The starting design was a 124-residue nanobody set against a largely helical surface of an HPt domain-containing protein from Flavobacterium. All structures and binding effects described here were computed, and none was measured in an experiment.

Target sequence: MAVEQPNLDYVHRLSDGDSLLEKRLIAVMISEFESDYKDYKMAVADKDYKKIITFVHRLKHKIGFLGMEYSYQIAHKYEEELHKNEGRLAPEFEHIMTQISDFINTLEER

Starting nanobody: EVQVVESGGGLVQPGGSLRLSCAASGFTSNLKPFLTAWYRQAPGNQHERVAIIDLDGNTFYRDSVKGRFTISRDNAKNTGYLQMNSLKSEDTAVYYCATFARDEDIGLITEKYWGQGTQVTVSS

Computed backbone of the complex, before any changes:
């Protein structure tokens, strides 16, 4: 299947075509994603499952904000696994994080 | 449940002043106002951004109002303000407040709320 890609359709609608506002909202989303992903990685390294769940929940909604609906469902299932002390979808979740990180890098270069 | 209400519009002579308010209410404990924007629309025109203020106090003004209008916020009251001085006939429009909310549990701006608009008329 074709690889799902992030997009800015939601933030464009939220900004109602106001490009200055859109840039502000994107900058906030980038900052929030980078902070949450850093904290997720720290929580994984520390094996702090409560924090892992917290940041997966937060990152799941950033996946949704970027219009990645299939990836959102993967993240949701990963969150459910973590509540049951499982984590089989961690590699799939990391792949999604890499996709978003790559996308963010393209936004900052433009 | 979330409501944004503008007030303070009216009829004023050129050179006069008005202060618009944008009161936001009905937020849940995790949903907070993040950014306030004022737009205006005159008959026959597209709406245009007048001013923006975020939580850090960063502002932007449309060139035609810079130096005459001041946007501010009272975070404790969840209320934004637009002080409008030295009003001109060209400022006649319906003024709309948009409030953007951030969900603090998920760390994301998720919703935009509009008021109903308040009429500002600058006429002799």
């Amino acid at each position: 299947m074709a690889v799902e890609q992030p997009n800015l359709d939601y933030v464009h609608r939220l900004s109602d075509g106001d490009s200055l506002l859109e840039k502000r909202l994107i900058a906030v989303m980038i900052s929030e994603f980078e902070s949450d992903y850093k904290d997720y990685k720290m929580a994984v390294a520390d094996k702090d499952y409560k924090k892992i769940i917290t940041f997966v929940h937060r990152l799941k909604h950033k996946i949704g904000f970027l219009g990645m609906e299939y990836s959102y469902q993967i993240a949701h299932k990963y969150e459910e696994e973590l509540h049951k002390n499982e984590g089989r979808l961690a590699p799939e979740f990391e792949h999604i994080m890499t996709q978003i990180s790559d996308f963010i890098n393209t936004l900052e270069e433009r | 449940e979330v409501q944004v209400v503008e007030s303070g519009g009216g009829l004023v002579q050129p050179g006069g002043s008005l202060r618009l308010s944008c009161a936001a209410s009905g937020f849940t404990s995790n949903l907070k106002p993040f950014l306030t924007a004022w737009y205006r629309q005159a008959p026959g025109n597209q709406h245009e951004r007048v001013a923006i203020i975020d939580l850090d106090g960063n502002t932007f003004y449309r060139d035609s109002v810079k130096g005459r209008f001041t946007i501010s916020r009272d975070n404790a009251k969840n209320t934004g303000y637009l002080q409008m001085n030295s009003l001109k006939s060209e400022d006649t429009a319906v003024y709309y407040c948009a409030t953007f909310a951030r969900d603090e549990d998920i760390g994301l701006i998720t919703e935009k709320y509009w008021g109903q608009g308040t009429q500002v008329t600058v006429s002799s």

Numbering runs sequentially along each chain, without an antibody scheme. In CDR3, the backbone of residues 104 to 107 hydrogen-bonded to target R58 and K62, and that of T110 to target Y10. The binder's F100, L108 and I109 covered mostly nonpolar surface, while its R102 paired with target E32. CDR1 and CDR2 lay along the target's L20 to V28 stretch, and framework residues Y39 and R49 met target D18. This design was the first running best.

The model suggested that F100W/I106Q/G107N left affinity far lower than before. In the starting CDR3, F100 had rested on target L14, L21 and L25, and the backbones of I106 and G107 had bonded to target K62. Replacing glycine may have strained the loop, but the mutant could not be placed reliably, so the cause remained open.

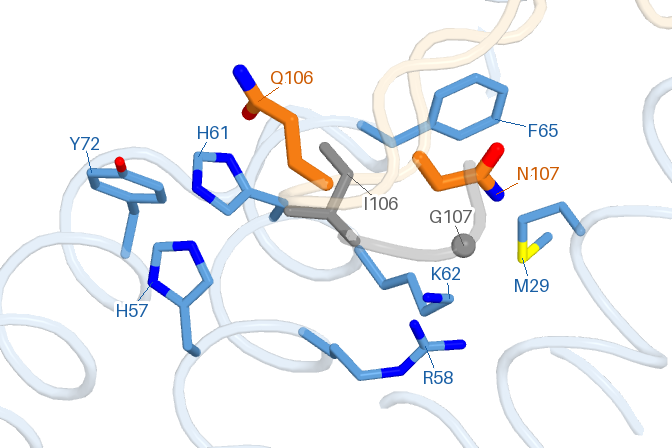
G107N and I106Q laid onto the earlier pose near target H61 and K62, with old side chains gray, new ones orange and target residues blue. Only one of the repeated predictions is pictured each time, with dashes for its possible hydrogen bonds; a bond that most other predictions lack is treated as absent in the text.

The F60Y/D105M/I106P mutant was predicted to bind far less strongly than the running best. F60 in CDR2 had touched target L20, while D105 and I106 had made backbone bonds to target R58 and K62. No dependable arrangement emerged, although proline, which restricts the backbone and lacks an amide hydrogen, plausibly suited this segment poorly.

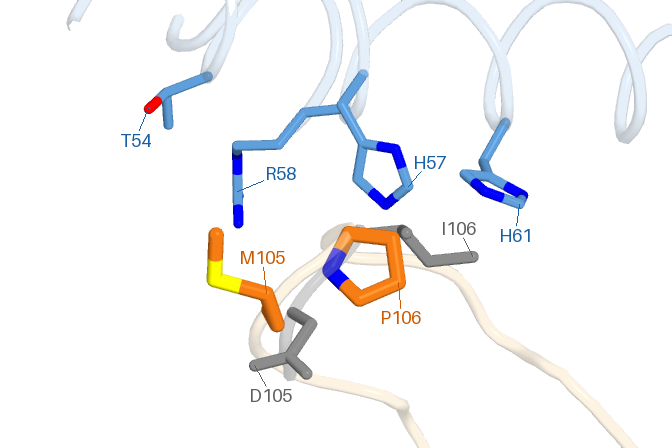
I106P and D105M beside target H57, R58 and H61.

In the I52L/L108R mutant, modelled recognition of the target was poorer. Leucine at CDR2 position 52 preserved the contact with target L21. Arginine at 108 stayed on target H61 but left F65, and binder I106 lost its bond to target K62. A charged group was probably a poor substitute for leucine beside an aromatic ring.

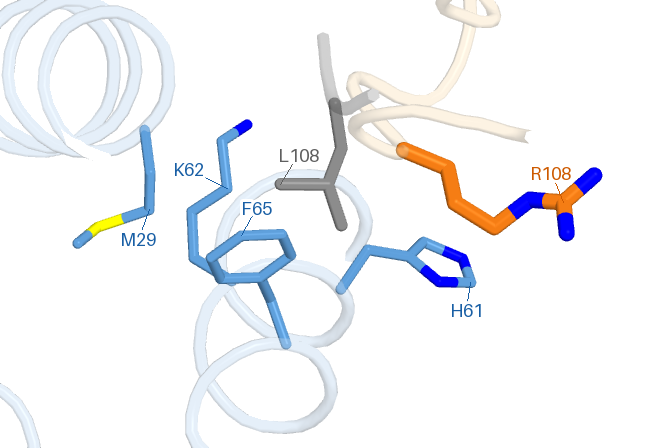
L108R among target M29, H61, K62 and F65.

Consider E104W/G107E/T110I, which greatly lowered predicted affinity relative to the running best. The original CDR3 residues had bonded through their backbones to target R58, K62 and Y10, respectively. Such bonds depend on loop shape, which the new side chains may have disturbed, but the model found no trustworthy fit to confirm this.

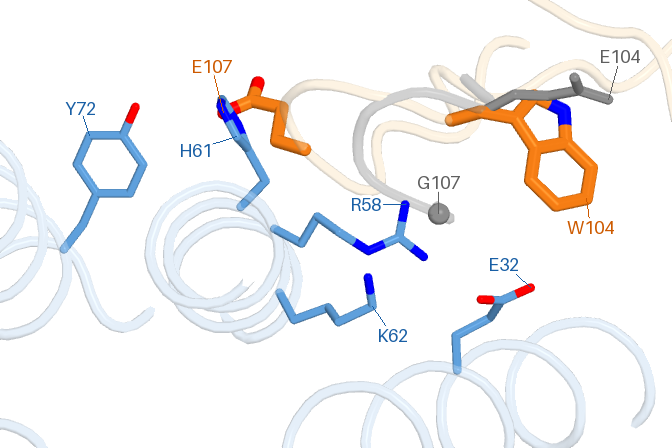
G107E and E104W superimposed on the earlier pose, with target R58, H61 and K62.

Modelling suggested that, upon N58L/F100R/D105S, the binder lost much of its affinity. Its N58, in CDR2, had only grazed target R24, and its D105 had bonded to target R58. The mutant's placement was uncertain, though bringing a charge to the target leucines beneath F100 was a likely liability.

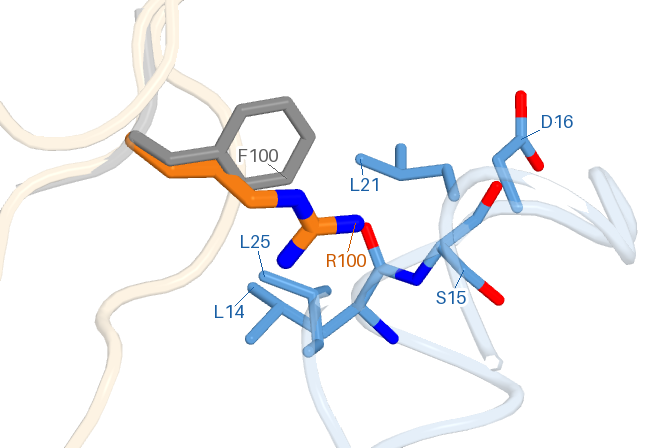
F100R laid onto the earlier pose beside target L14, L21 and L25.

According to the model, D54K/N58D left affinity about where it was. Binder D54, in CDR2, gave up its salt bridge to target R24, and neither new residue held a lasting contact. The bridge therefore seemed dispensable, but with nothing gained, the starting design was kept.

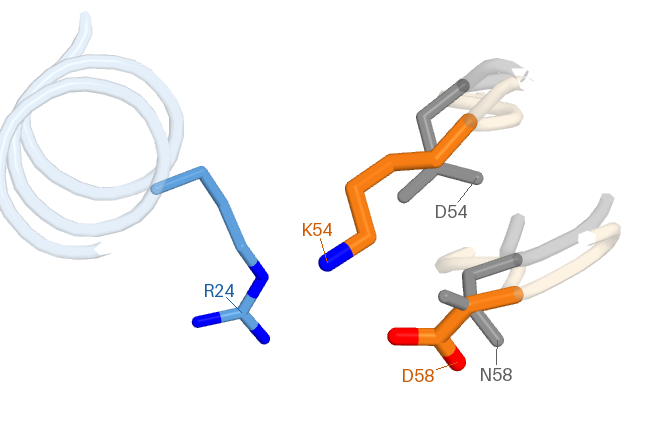
D54K and N58D near target R24.

When E104V/K112H was assessed, its computed binding was weaker than that of the running best. Valine at 104 retained the backbone bond to target R58. Histidine at 112, late in CDR3, leaned on target L14 without the hydrogen bond that lysine had made to that residue's backbone, perhaps because the shorter side chain could not reach.

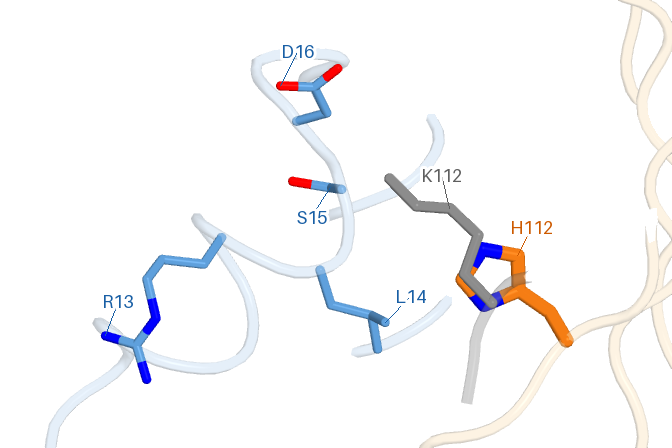
K112H beside target R13, L14, S15 and D16.

In the F100W/R102G mutant, predicted recognition was far poorer. Tryptophan lay on target L21 and L25 but missed L14, and glycine abandoned the salt bridge to target E32. Hydrogen bonds from binder D105 and K112 also disappeared, suggesting a wider shift of CDR3 that could not be assigned to either mutation alone.

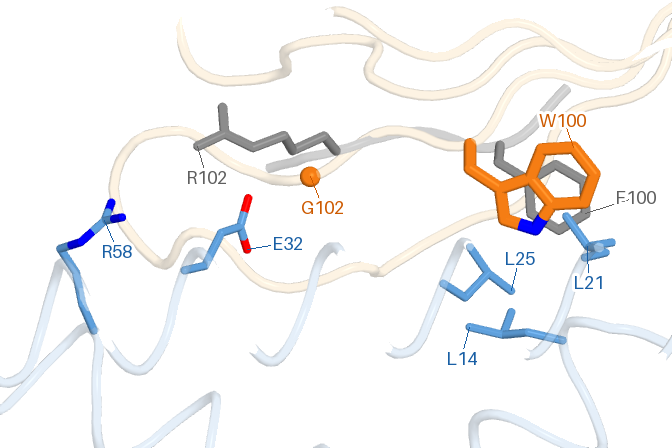
F100W and R102G with target L14, L21, L25 and E32.

With F60H/E111A, modelled affinity was neither appreciably raised nor lowered. Histidine rested on target L20 as phenylalanine had, so either ring apparently served, and CDR3 position 111 remained at the fringe of target L14. The mutant was not carried forward.

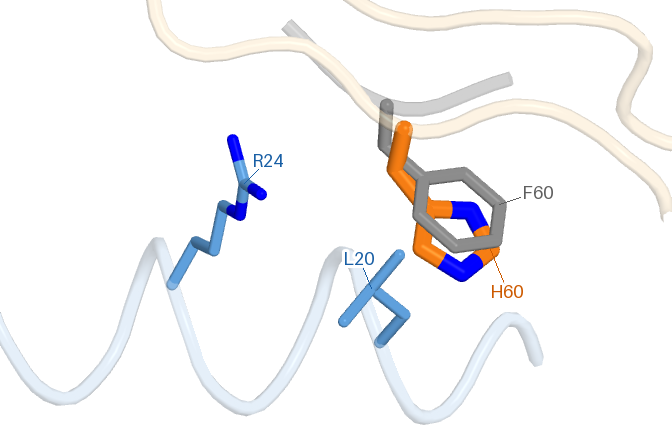
F60H beside target L20 and R24.

Upon R102W/I106T/L108F, the binder was predicted to lose affinity. Tryptophan found no stable substitute for the bridge to target E32, and threonine drew back from target H61. Phenylalanine met target Y10 and F65, but the loop's backbone bonds to target K62 vanished, and the bond to Y10 passed from binder T110 to I109. The loop seemed to have settled differently.

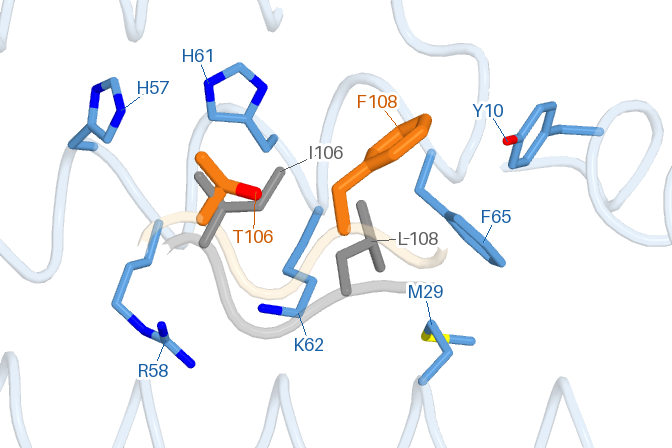
L108F and I106T among target Y10, H61, K62 and F65.

The model suggested that D54R/F60S left affinity essentially unchanged. Arginine put a positive charge near target R24 in place of a salt bridge, and serine scarcely reached target L20. The contacts alone did not explain this tolerance, and the starting design remained the running best.

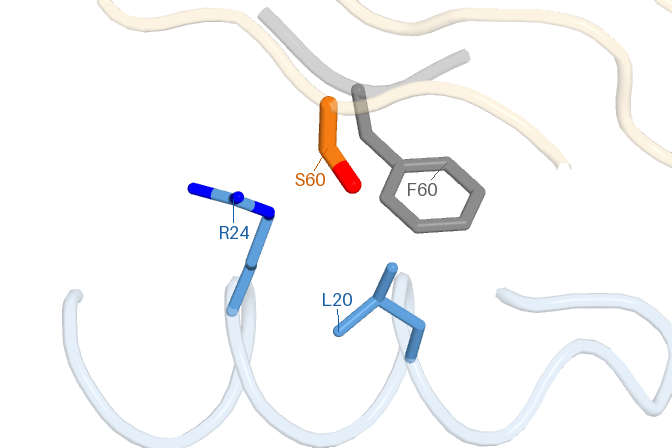
F60S near target L20 and R24.

The L35I/R102S mutant bound less strongly than the running best in the model. Isoleucine in CDR1 kept target L21 and added R24, whereas serine only brushed target E32. Binder D105 also lost its bond to target R58, and binder I109 left target L25. These CDR3 losses presumably outweighed the added packing.

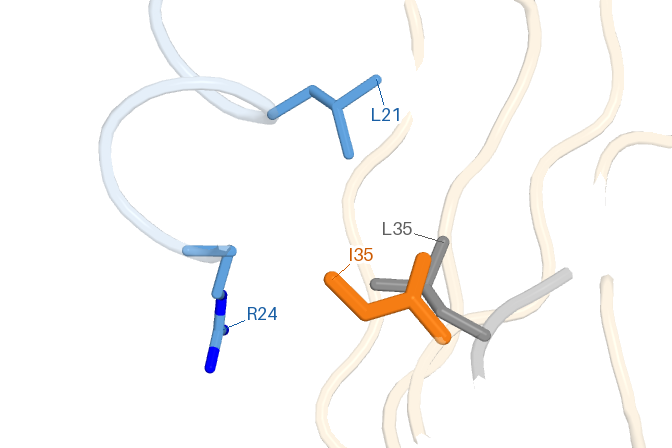
L35I beside target L21 and R24.

In the F100V/I106Y/L108W mutant, computed recognition was much poorer. Valine hardly reached the target leucines that phenylalanine had covered. Tyrosine lay against target H57 and H61, and tryptophan against target K62 and F65, but extra bulk there apparently could not make up for the exposed patch, and may have carried its own cost.

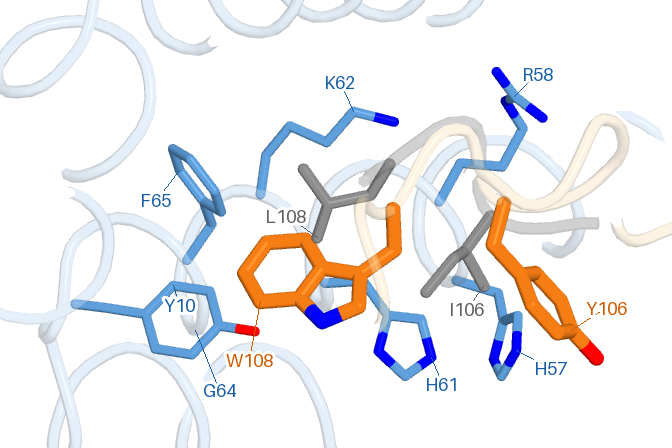
L108W and I106Y with target H57, H61, K62 and F65.

Consider F34D/I106V/K112R, which raised predicted affinity and became the running best. In CDR1, position 34 exchanged packing on target V28 for a salt bridge with target R24. Valine preserved isoleucine's contacts, while arginine kept the bond to the target's L14 backbone, lay against that residue and paired with target D16. The new charge pairs plausibly outweighed losses at binder Y39 and F100, though no mutation was tested alone.

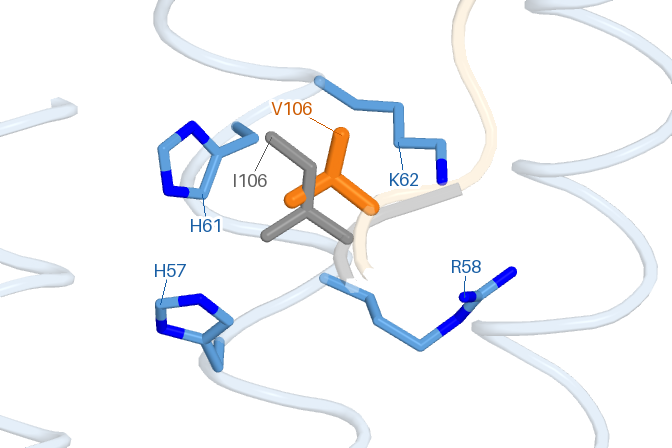
I106V beside target H57, R58, H61 and K62.

Modelling suggested that, upon T110W/R112L, this binder suffered a large loss of affinity. Tryptophan maintained the backbone bond to target Y10, but leucine could neither pair with target D16 nor donate a side-chain hydrogen bond to target L14. Binder E104 also released target R58. The missing polar contacts offered the simplest explanation.

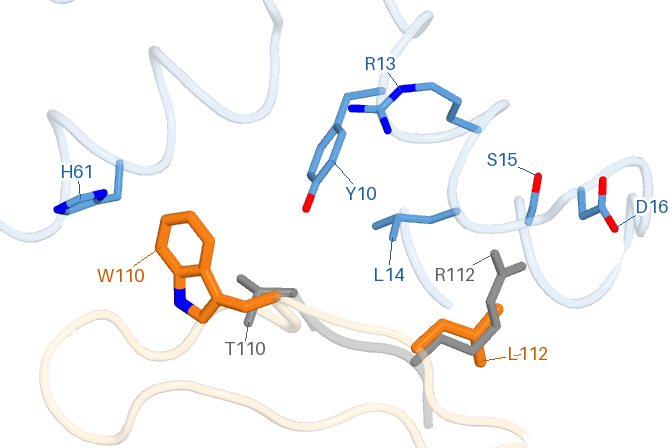
T110W and R112L near target Y10, L14 and D16.

The model indicated that L108Q/R112S left affinity far lower than before. In the running best, L108 had nestled among target M29, H61, K62 and F65, and R112 had reached target D16. Glutamine was perhaps too polar and serine too short, but no reliable complex was obtained.

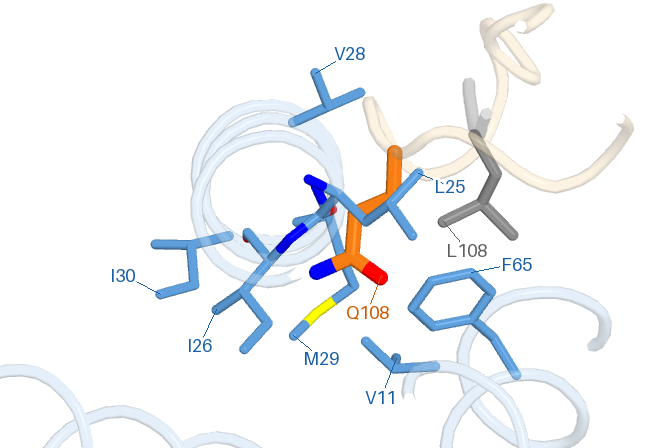
L108Q overlaid on the earlier pose near target L25, M29 and F65.

The F60H/R102Y mutant was predicted to bind more strongly than the running best, and replaced it. Histidine again rested on target L20. Tyrosine traded the salt bridge with target E32 for a hydrogen bond, packed against target V28 and E32, and removed a positive charge near target R24. Since F60H had appeared in a neutral mutant, tyrosine was the likelier contributor, though this was not isolated.

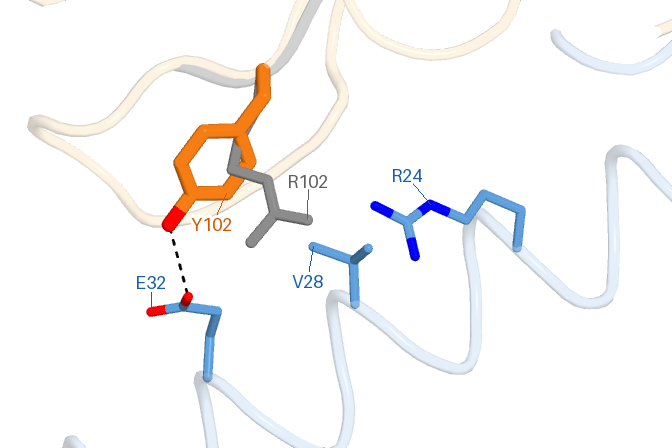
R102Y with target R24, V28 and E32.

In the I52L/N58Y/L108W mutant, modelled recognition was poorer. Position 52 moved from target L21 to L20, tyrosine lay on target R24, and tryptophan gained target L66 while leaving H61. The target's R24 switched its salt bridge from binder D34 to D54, and binder F100 and D105 lost their holds on target L14 and R58. The larger rings may have displaced other parts of the interface.

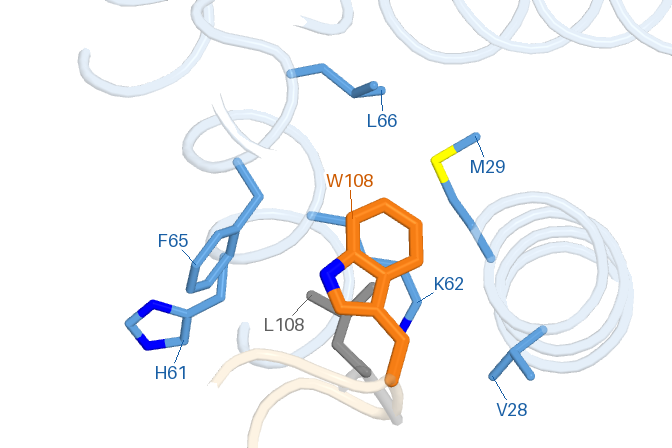
L108W among target M29, K62, F65 and L66.

With L35T/F100W, predicted affinity was raised relative to the running best, and both mutations were kept. Threonine stayed on target L21 but withdrew from R24, which gained a salt bridge with binder D56. Tryptophan covered target L14 and L21 and hydrogen-bonded to the L14 backbone, as a phenylalanine ring cannot. F100W had also appeared in two mutants that fared far worse, so its value probably depended on the surrounding residues.

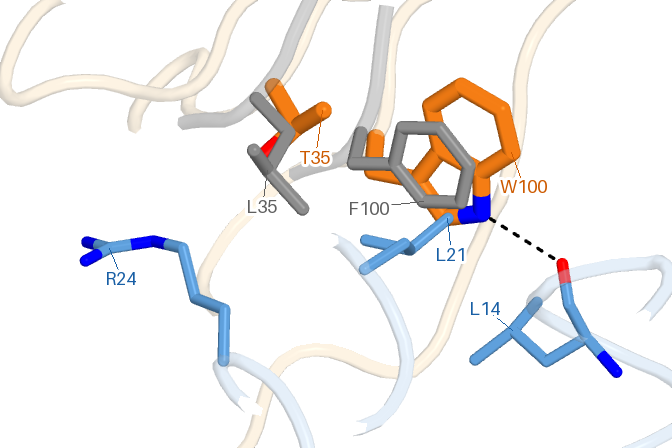
F100W and L35T beside target L14, L21 and R24.

This mutant, carrying F34D/L35T/F60H/F100W/R102Y/I106V/K112R, was the best overall. It was predicted to bind far better than the starting design, and its interface was modelled with confidence.

Final nanobody: EVQVVESGGGLVQPGGSLRLSCAASGFTSNLKPDTTAWYRQAPGNQHERVAIIDLDGNTHYRDSVKGRFTISRDNAKNTGYLQMNSLKSEDTAVYYCATWAYDEDVGLITERYWGQGTQVTVSS

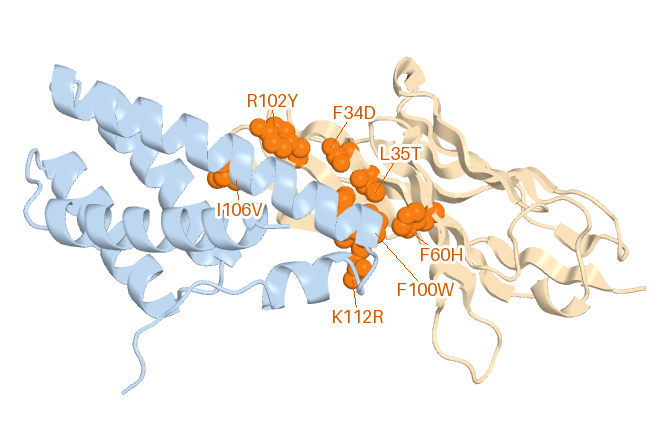
The whole final complex, with the target pale blue, the binder pale orange and side chains that differ from the start as orange spheres.

For this target, the predictions favored an interface carried chiefly by CDR3. A large aromatic residue at 100 covered target L14 and L21, and a side chain at 102 engaged target E32, with tyrosine in the best design. Leucine at 108 fitted beside target M29 and F65, isoleucine at 109 lay on target L25 and V28, and a long cation at 112 reached target D16. A branched aliphatic residue at 106 and glycine at 107 accompanied the backbone bonds to target R58 and K62. Outside this loop, the favored design offered acidic residues at 34 and 56 to target R24, and framework arginine at 49 to target D18, while positions 54 and 60 tolerated considerable change.

The predictions disfavored mutants with a small or charged residue at 100, a residue at 102 that let go of target E32, proline or a polar residue at 106, a replacement for G107 or L108, or neither lysine nor arginine at 112. Because every mutation came with others, these preferences were inferences from combinations.